# Nanobody design against a TACK group DUF424 domain-containing protein

Target sequence: MAGLALDDVWVKVHKQGKQVLVAICDADLLGKEIKHGDVTIRITERFYGGFLTDIEEALRLMEEATSANLIGTKIVEAAVKRGFIHREAVVEIASIPHAMMVKV

Starting nanobody, numbered sequentially rather than by an antibody scheme: ELQLVESGGGLVQAGGSLTVSCAASGFTFILYYSHWSRQAPGKERELVATIDIGGYKYYADTVKGRFTISRDNAKNTLYLQMNSLKPEDTAMYYCARQNFFGSPFFYWGQGTQVTVSG

All structures here are modeled, and every effect on binding is a prediction rather than a measurement.

## 1. Y59L, P104T, F105S

Variant: Y59L/P104T/F105S; predicted classification: roughly affinity-neutral. The binder loses its packing against target His14 (from Pro104) and Gln16 (from Phe105), along with Tyr59's faint contact with target Val104. It also docks differently, which obscures the individual effects. The starting design remains the template, the best design so far.

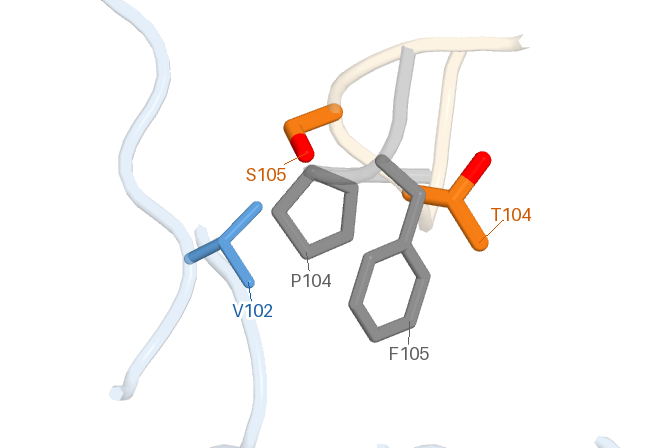
P104T and F105S near target Val102, with the old binder overlaid on the new pose, old side chains in gray, new ones in orange and the target in blue. Dashes in these pictures mark polar contacts in a single prediction; the description keeps to bonds found in a majority of the models.

## 2. N99D, F100P

Grafting N99D and F100P onto the template improves its predicted grip on the target. In CDR3, Pro100 keeps the backbone hydrogen bond to target Asn69 but gives up the phenyl ring's packing against target Ile41, Ile93 and His98. Binder Phe101 takes over the last two contacts, while position 99 has no lasting contact either way. Proline may stiffen the loop usefully, though neither substitution is tested alone. Both carry forward.

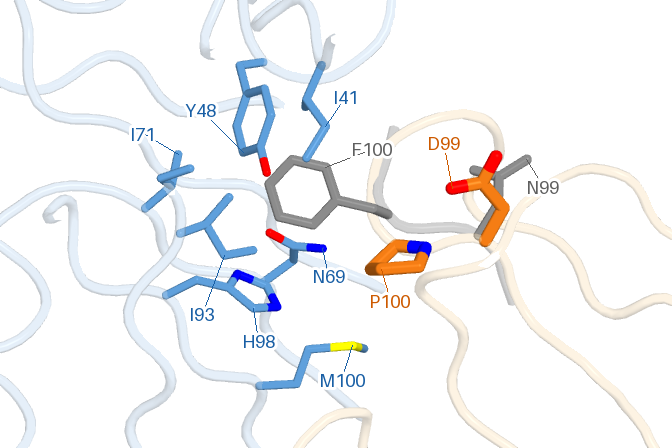
F100P and N99D with target residues including Ile41, Asn69, Ile93 and His98.

## 3. L31M

Judged against the template, the L31M variant's modeled hold is neither firmer nor looser. Leucine and methionine at this CDR1 position both rest against target Ile41, so either hydrophobic chain seems adequate. Leu31 stays.

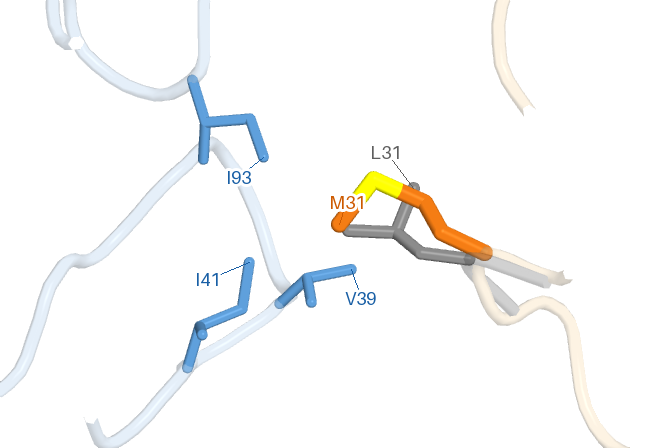
L31M beside target Val39, Ile41 and Ile93.

## 4. F101L

Built from the template, the F101L variant is predicted to be much the weaker binder. The binder's Phe101 sits against target Ile41, Ile93 and His98, whereas the leucine variant cannot be placed reliably. Hydrophobicity alone seems insufficient, and the patch may need a broad, flat ring. Phe101 stays.

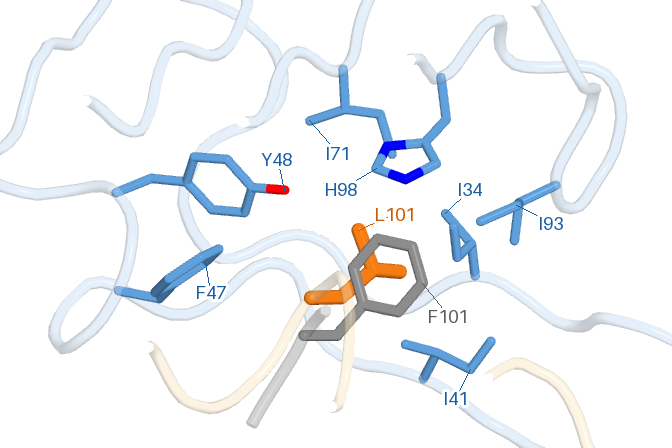
F101L among target residues including Ile41, Ile71, Ile93 and His98.

## 5. F101R

Variant: F101R; predicted classification: strongly affinity-reducing. Again the ring is lost and no trustworthy binding mode emerges. Arginine is large, but its charge is probably costly to bury beside target Ile41 and Ile93. The template is unchanged.

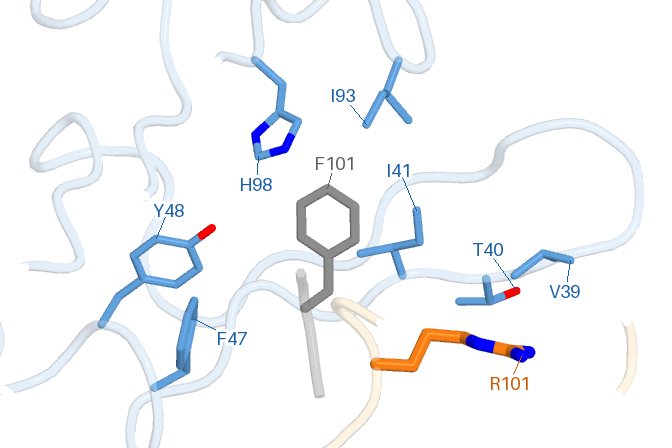
F101R with target residues including Ile41, Phe47, Ile93 and His98.

## 6. P100L, F105N

Grafting P100L and F105N onto the template greatly loosens its predicted grip. In the template, Pro100's backbone hydrogen-bonds to target Asn69, and binder Phe105 lies against target Lys15 and Gln16. The variant's placement is too uncertain to assign contacts. A more flexible loop, the missing ring or both could be responsible, and neither substitution is kept.

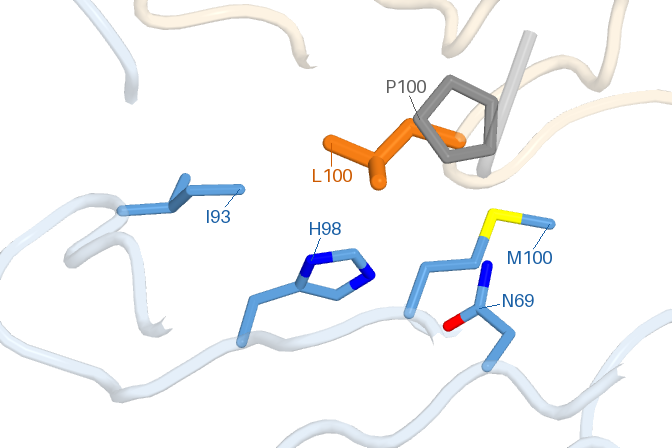
P100L near target Asn69, Ile93, His98 and Met100.

## 7. D52N

Judged against the template, the D52N variant's computed hold is firmer. Asp52 in CDR2 only grazes target Ala89, while Asn52 hydrogen-bonds to its backbone. An amide can donate a hydrogen bond where a carboxylate cannot, which plausibly explains the gain. It comes despite lost contacts from binder Tyr33, Glu44 and Ala60 to target Met100, Lys18 and Val104, respectively. D52N carries forward.

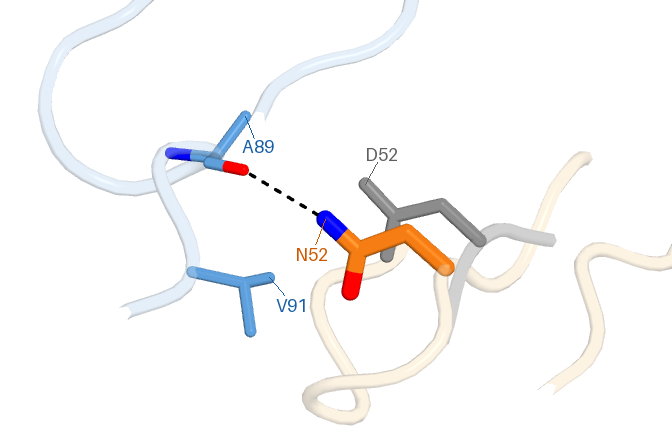
D52N beside target Ala89 and Val91.

## 8. L31M, G102E, S103E

Built from the template, the L31M/G102E/S103E variant is expected to bind about equally well. Binder Met31 keeps contact with target His36 and trades target Ile41 for Ile93. In CDR3, Gly102's backbone hydrogen bond to target Arg46 disappears, and both glutamates merely brush the target. Binder Tyr33 and Tyr58 gain hydrogen bonds to the target Met100 backbone, while binder Ile30 leaves target Val39. Gains and losses may cancel, and the template stands.

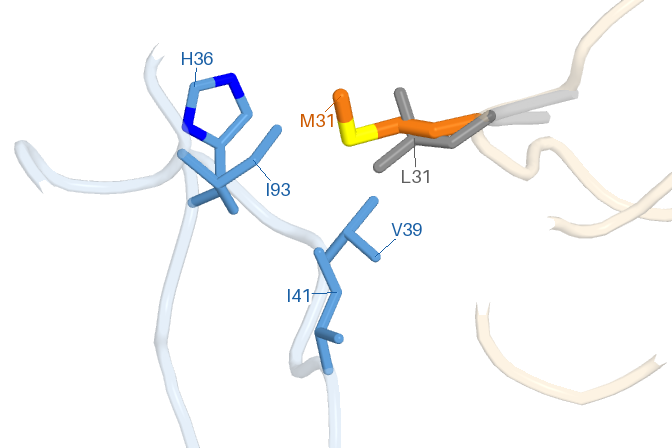
L31M with target His36, Val39, Ile41 and Ile93.

## 9. I30S, G102E, S103E

Variant: I30S/G102E/S103E; predicted classification: affinity-enhancing. Ser30 in CDR1 gives up isoleucine's contact with target Val39, and the glutamates again only skim the surface around target Phe47. Elsewhere, binder Tyr58 gains a hydrogen bond to the target Met100 backbone, and binder Phe105 reaches target Leu21.

The same glutamates bring no gain alongside L31M, so the accompanying CDR1 substitution appears to matter, although Ser30 has no contact that shows why. All three carry forward.

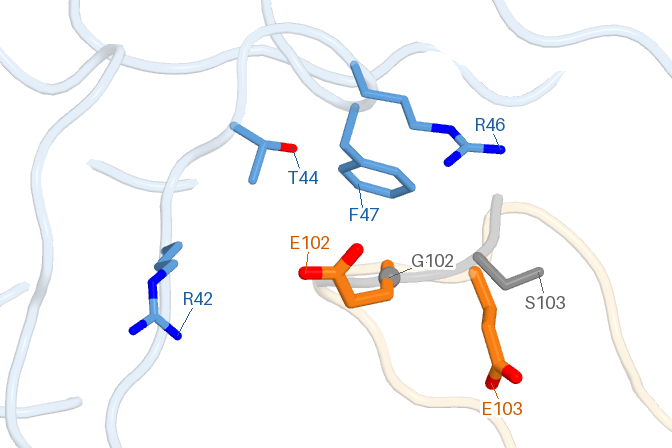
G102E and S103E near target Arg42, Thr44, Arg46 and Phe47.

## 10. P104V

Grafting P104V onto the template sharply loosens its modeled grip. Binder Pro104 nestles against target His14 and Phe47, but valine finds no stable partner, and binder Leu31 also loses target Ile41. Since both side chains are small and nonpolar, a change in how the loop sits is a plausible cause. Pro104 stays.

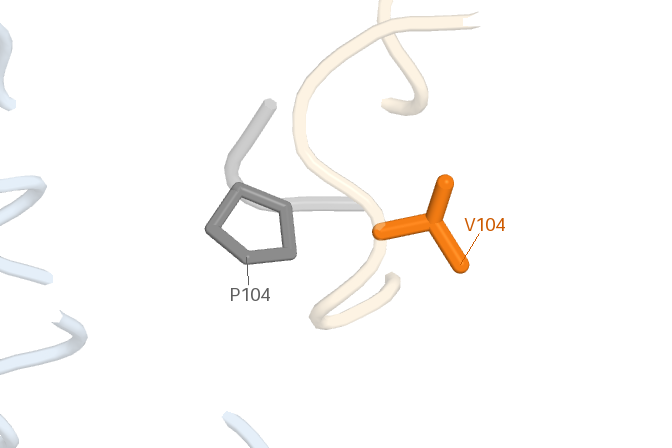
P104V, with the old binder overlaid on the new pose and no target residue near enough to draw.

## 11. E102S, F105N

Judged against the template, the E102S/F105N variant's predicted hold is far looser. Binder Phe105 covers target His14, Lys15, Gln16, Gln19 and Leu21, and the smaller, polar asparagine holds none of them. Position 102 makes only glancing contact either way, and binder Leu31 loses target His36 and Ile41. The missing ring is the likelier cause, but it is not isolated here. Neither substitution is kept.

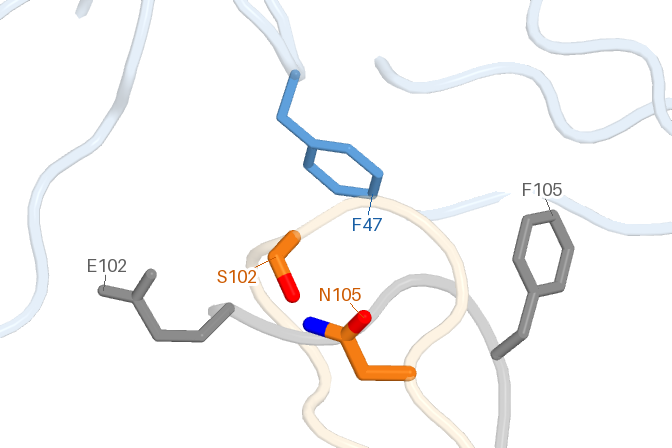
F105N and E102S near target Phe47, with the old binder overlaid on the new pose.

## 12. I53P, Y56F, E103G

Built from the template, the I53P/Y56F/E103G variant is predicted to be a far weaker binder. In CDR2, Pro53 still meets target Val91, and Phe56 still lies along target His86, Glu88 and Ala89. Binder position 103 remains marginal, so local contacts do not explain the drop.

Elsewhere the packing shifts, with some gains but with binder Leu31, Pro104 and Phe105 losing target Ile41, Phe47 and His14, respectively. Proline and glycine may alter the loops' shapes. The template stands.

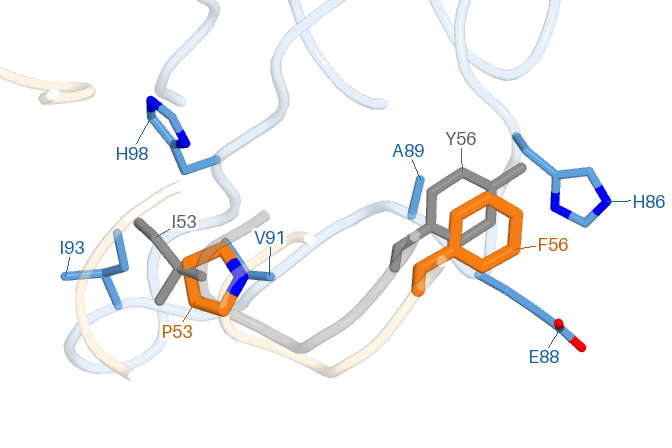
Y56F and I53P with target residues including His86, Glu88, Ala89 and Val91.

## 13. E102F

Variant: E102F; predicted classification: affinity-reducing. Binder Glu102 lightly contacts target Thr44 and Phe47. Phenylalanine makes a backbone hydrogen bond to target Arg46 but adds no ring packing, while binder Leu31 and Phe105 lose target His36 and Leu21, respectively. A negative charge may suit the arginine's surroundings better. Glu102 stays.

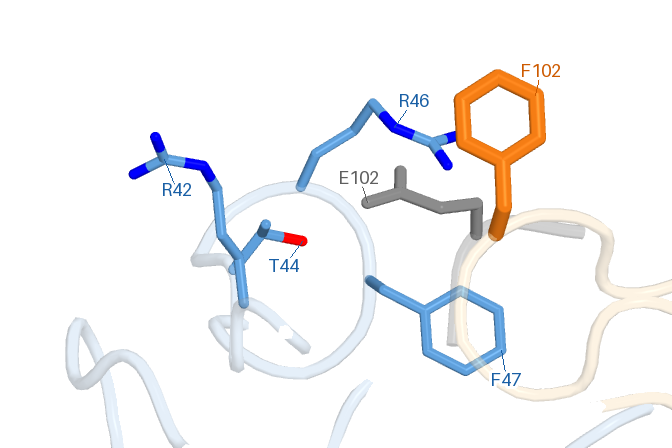
E102F near target Arg42, Thr44, Arg46 and Phe47.

## 14. F106P

Grafting F106P onto the template improves its computed grip. Neither residue at this CDR3 position makes lasting contact with the target, so contacts do not account for the result. Proline restricts the backbone and might steady the neighboring Phe105. F106P carries forward.

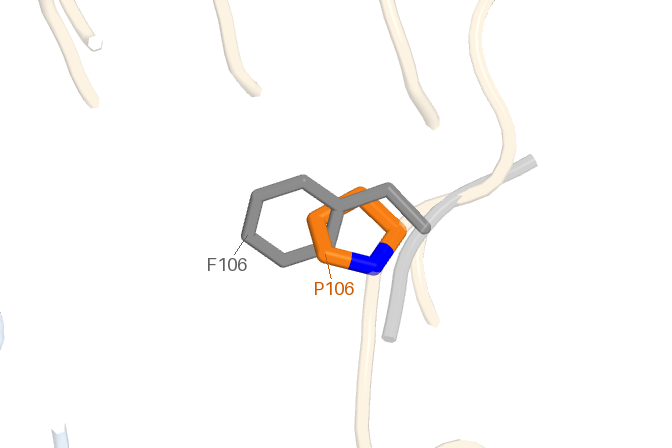
F106P, with no target residue near enough to draw.

## 15. Y56F

Judged against the template, the Y56F variant's modeled hold is about the same. Both rings lie against target His86, Glu88 and Ala89, so the hydroxyl looks dispensable. This points toward I53P, E103G or the combination as the problem in variant 12, though the template has changed since. Tyr56 stays.

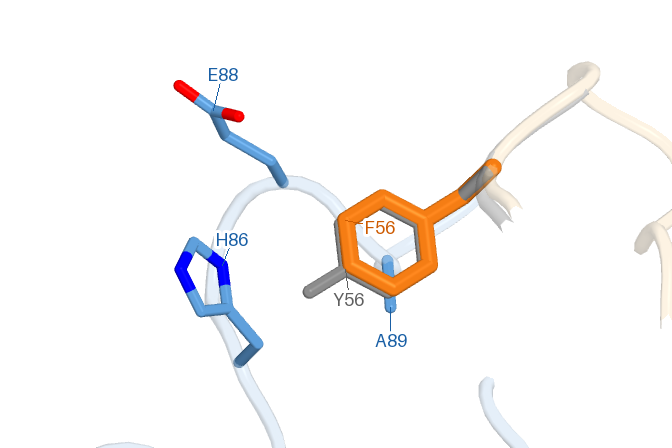
Y56F beside target His86, Glu88 and Ala89.

## 16. P100L, E102D, E103N

Built from the template, the P100L/E102D/E103N variant is expected to be the weaker binder. Its Leu100 keeps the backbone bond to target Asn69 and adds packing with target His98 and Met100, but binder Tyr33 loses both its hydrogen bond and its packing with that histidine.

In this template Glu102 forms a salt bridge with target Arg46, which Asp102 lacks, perhaps because it is one carbon shorter. Binder position 103 stays peripheral. Either loss could outweigh the added packing, and none of the three is kept.

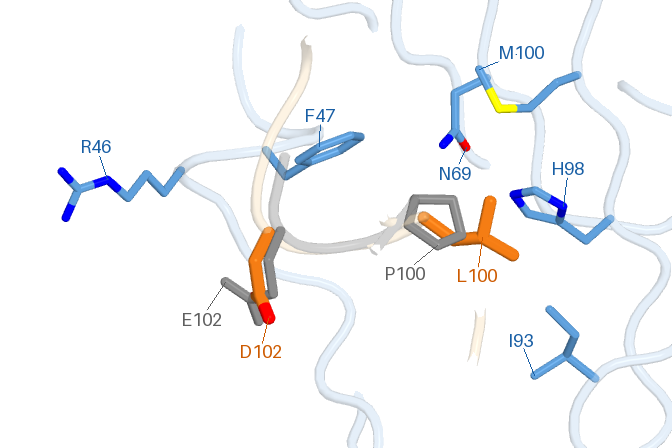
P100L and E102D with target residues including Arg46, Asn69, His98 and Met100.

## 17. L31Y, Y33L, E102L

Variant: L31Y/Y33L/E102L; predicted classification: strongly affinity-reducing. The binder's bulkier Tyr31 loses leucine's packing with target Val39 and Ile41. Binder Leu33 still reaches target Met100 but, lacking a ring and hydroxyl, drops target His98. Uncharged Leu102 in CDR3 cannot form the salt bridge to target Arg46. Each substitution removes an interaction, so none can be singled out. The template stands.

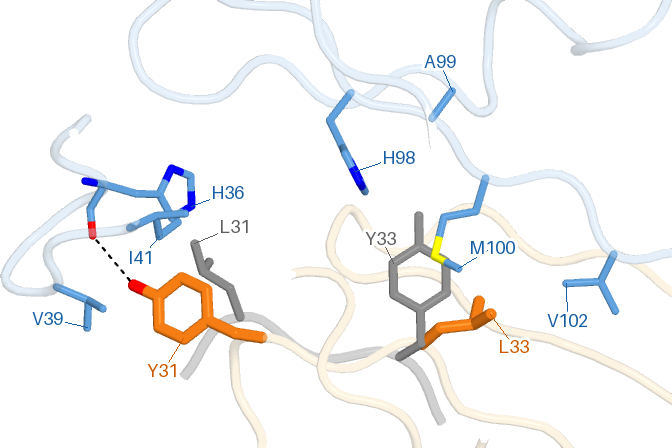
L31Y and Y33L with target residues including Val39, Ile41, His98 and Met100.

## 18. P104T

Grafting P104T onto the template leaves its predicted grip essentially unchanged. Threonine keeps proline's contacts with target His14 and Phe47 and adds target Leu21, so the proline ring is apparently not required. Similarly shaped valine fares much worse in variant 10. The difference could lie in threonine's hydroxyl or in the binder's Pro106, which that template lacks. Pro104 stays.

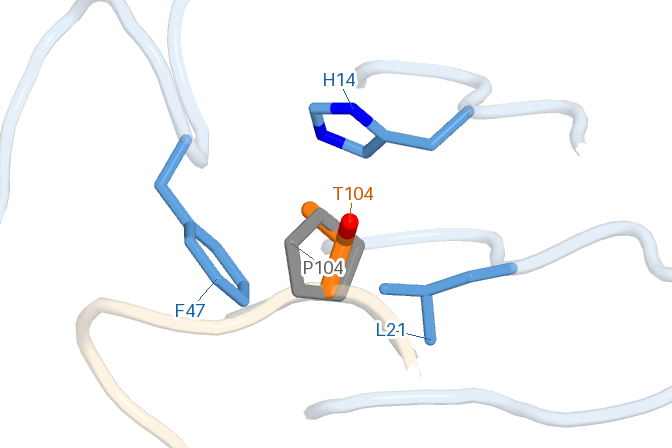
P104T beside target His14, Leu21 and Phe47.

## The resulting design and what the predictions favor

The best design is variant 14, which carries I30S, D52N, N99D, F100P, G102E, S103E and F106P and is predicted to bind far better than the start. Its interface is modeled with confidence.

Final sequence: ELQLVESGGGLVQAGGSLTVSCAASGFTFSLYYSHWSRQAPGKERELVATINIGGYKYYADTVKGRFTISRDNAKNTLYLQMNSLKPEDTAMYYCARQDPFEEPFPYWGQGTQVTVSG

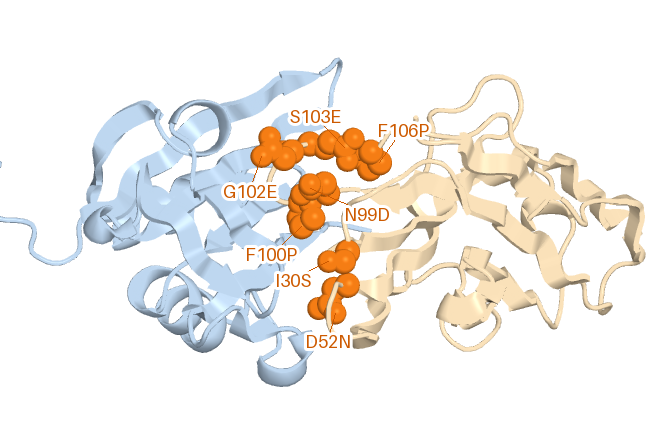
The final complex, with the target in pale blue, the binder in pale orange and side chains that differ from the start as orange spheres.

The predictions favor two aromatic anchors in CDR3. Binder Phe101 sits against target Ile41, Ile71, Ile93 and His98, while binder Phe105 spans target His14 to Gln16 and Gln19 to Leu21. The case for Phe101 is clearer, since Phe105 is never replaced alone. Around them, the models favor prolines at 100 and 106, glutamate at 102 to reach target Arg46, and proline or threonine at 104.

In CDR1, they favor a medium-sized hydrophobic side chain at 31 against target Ile41, and tyrosine at 33 for target His98 and Met100. In CDR2, they favor asparagine at 52 for the target Ala89 backbone and an aromatic ring at 56. Binder Tyr58 bonds to the target Met100 backbone and framework Glu44 pairs with target Lys18, though neither is varied.

The substitutions to avoid on this evidence are leucine or arginine at binder position 101, phenylalanine at 102 and, at least without Pro106, valine at 104. Combinations containing F105N, P100L, I53P or Y33L also lower predicted affinity, although their individual shares are unresolved.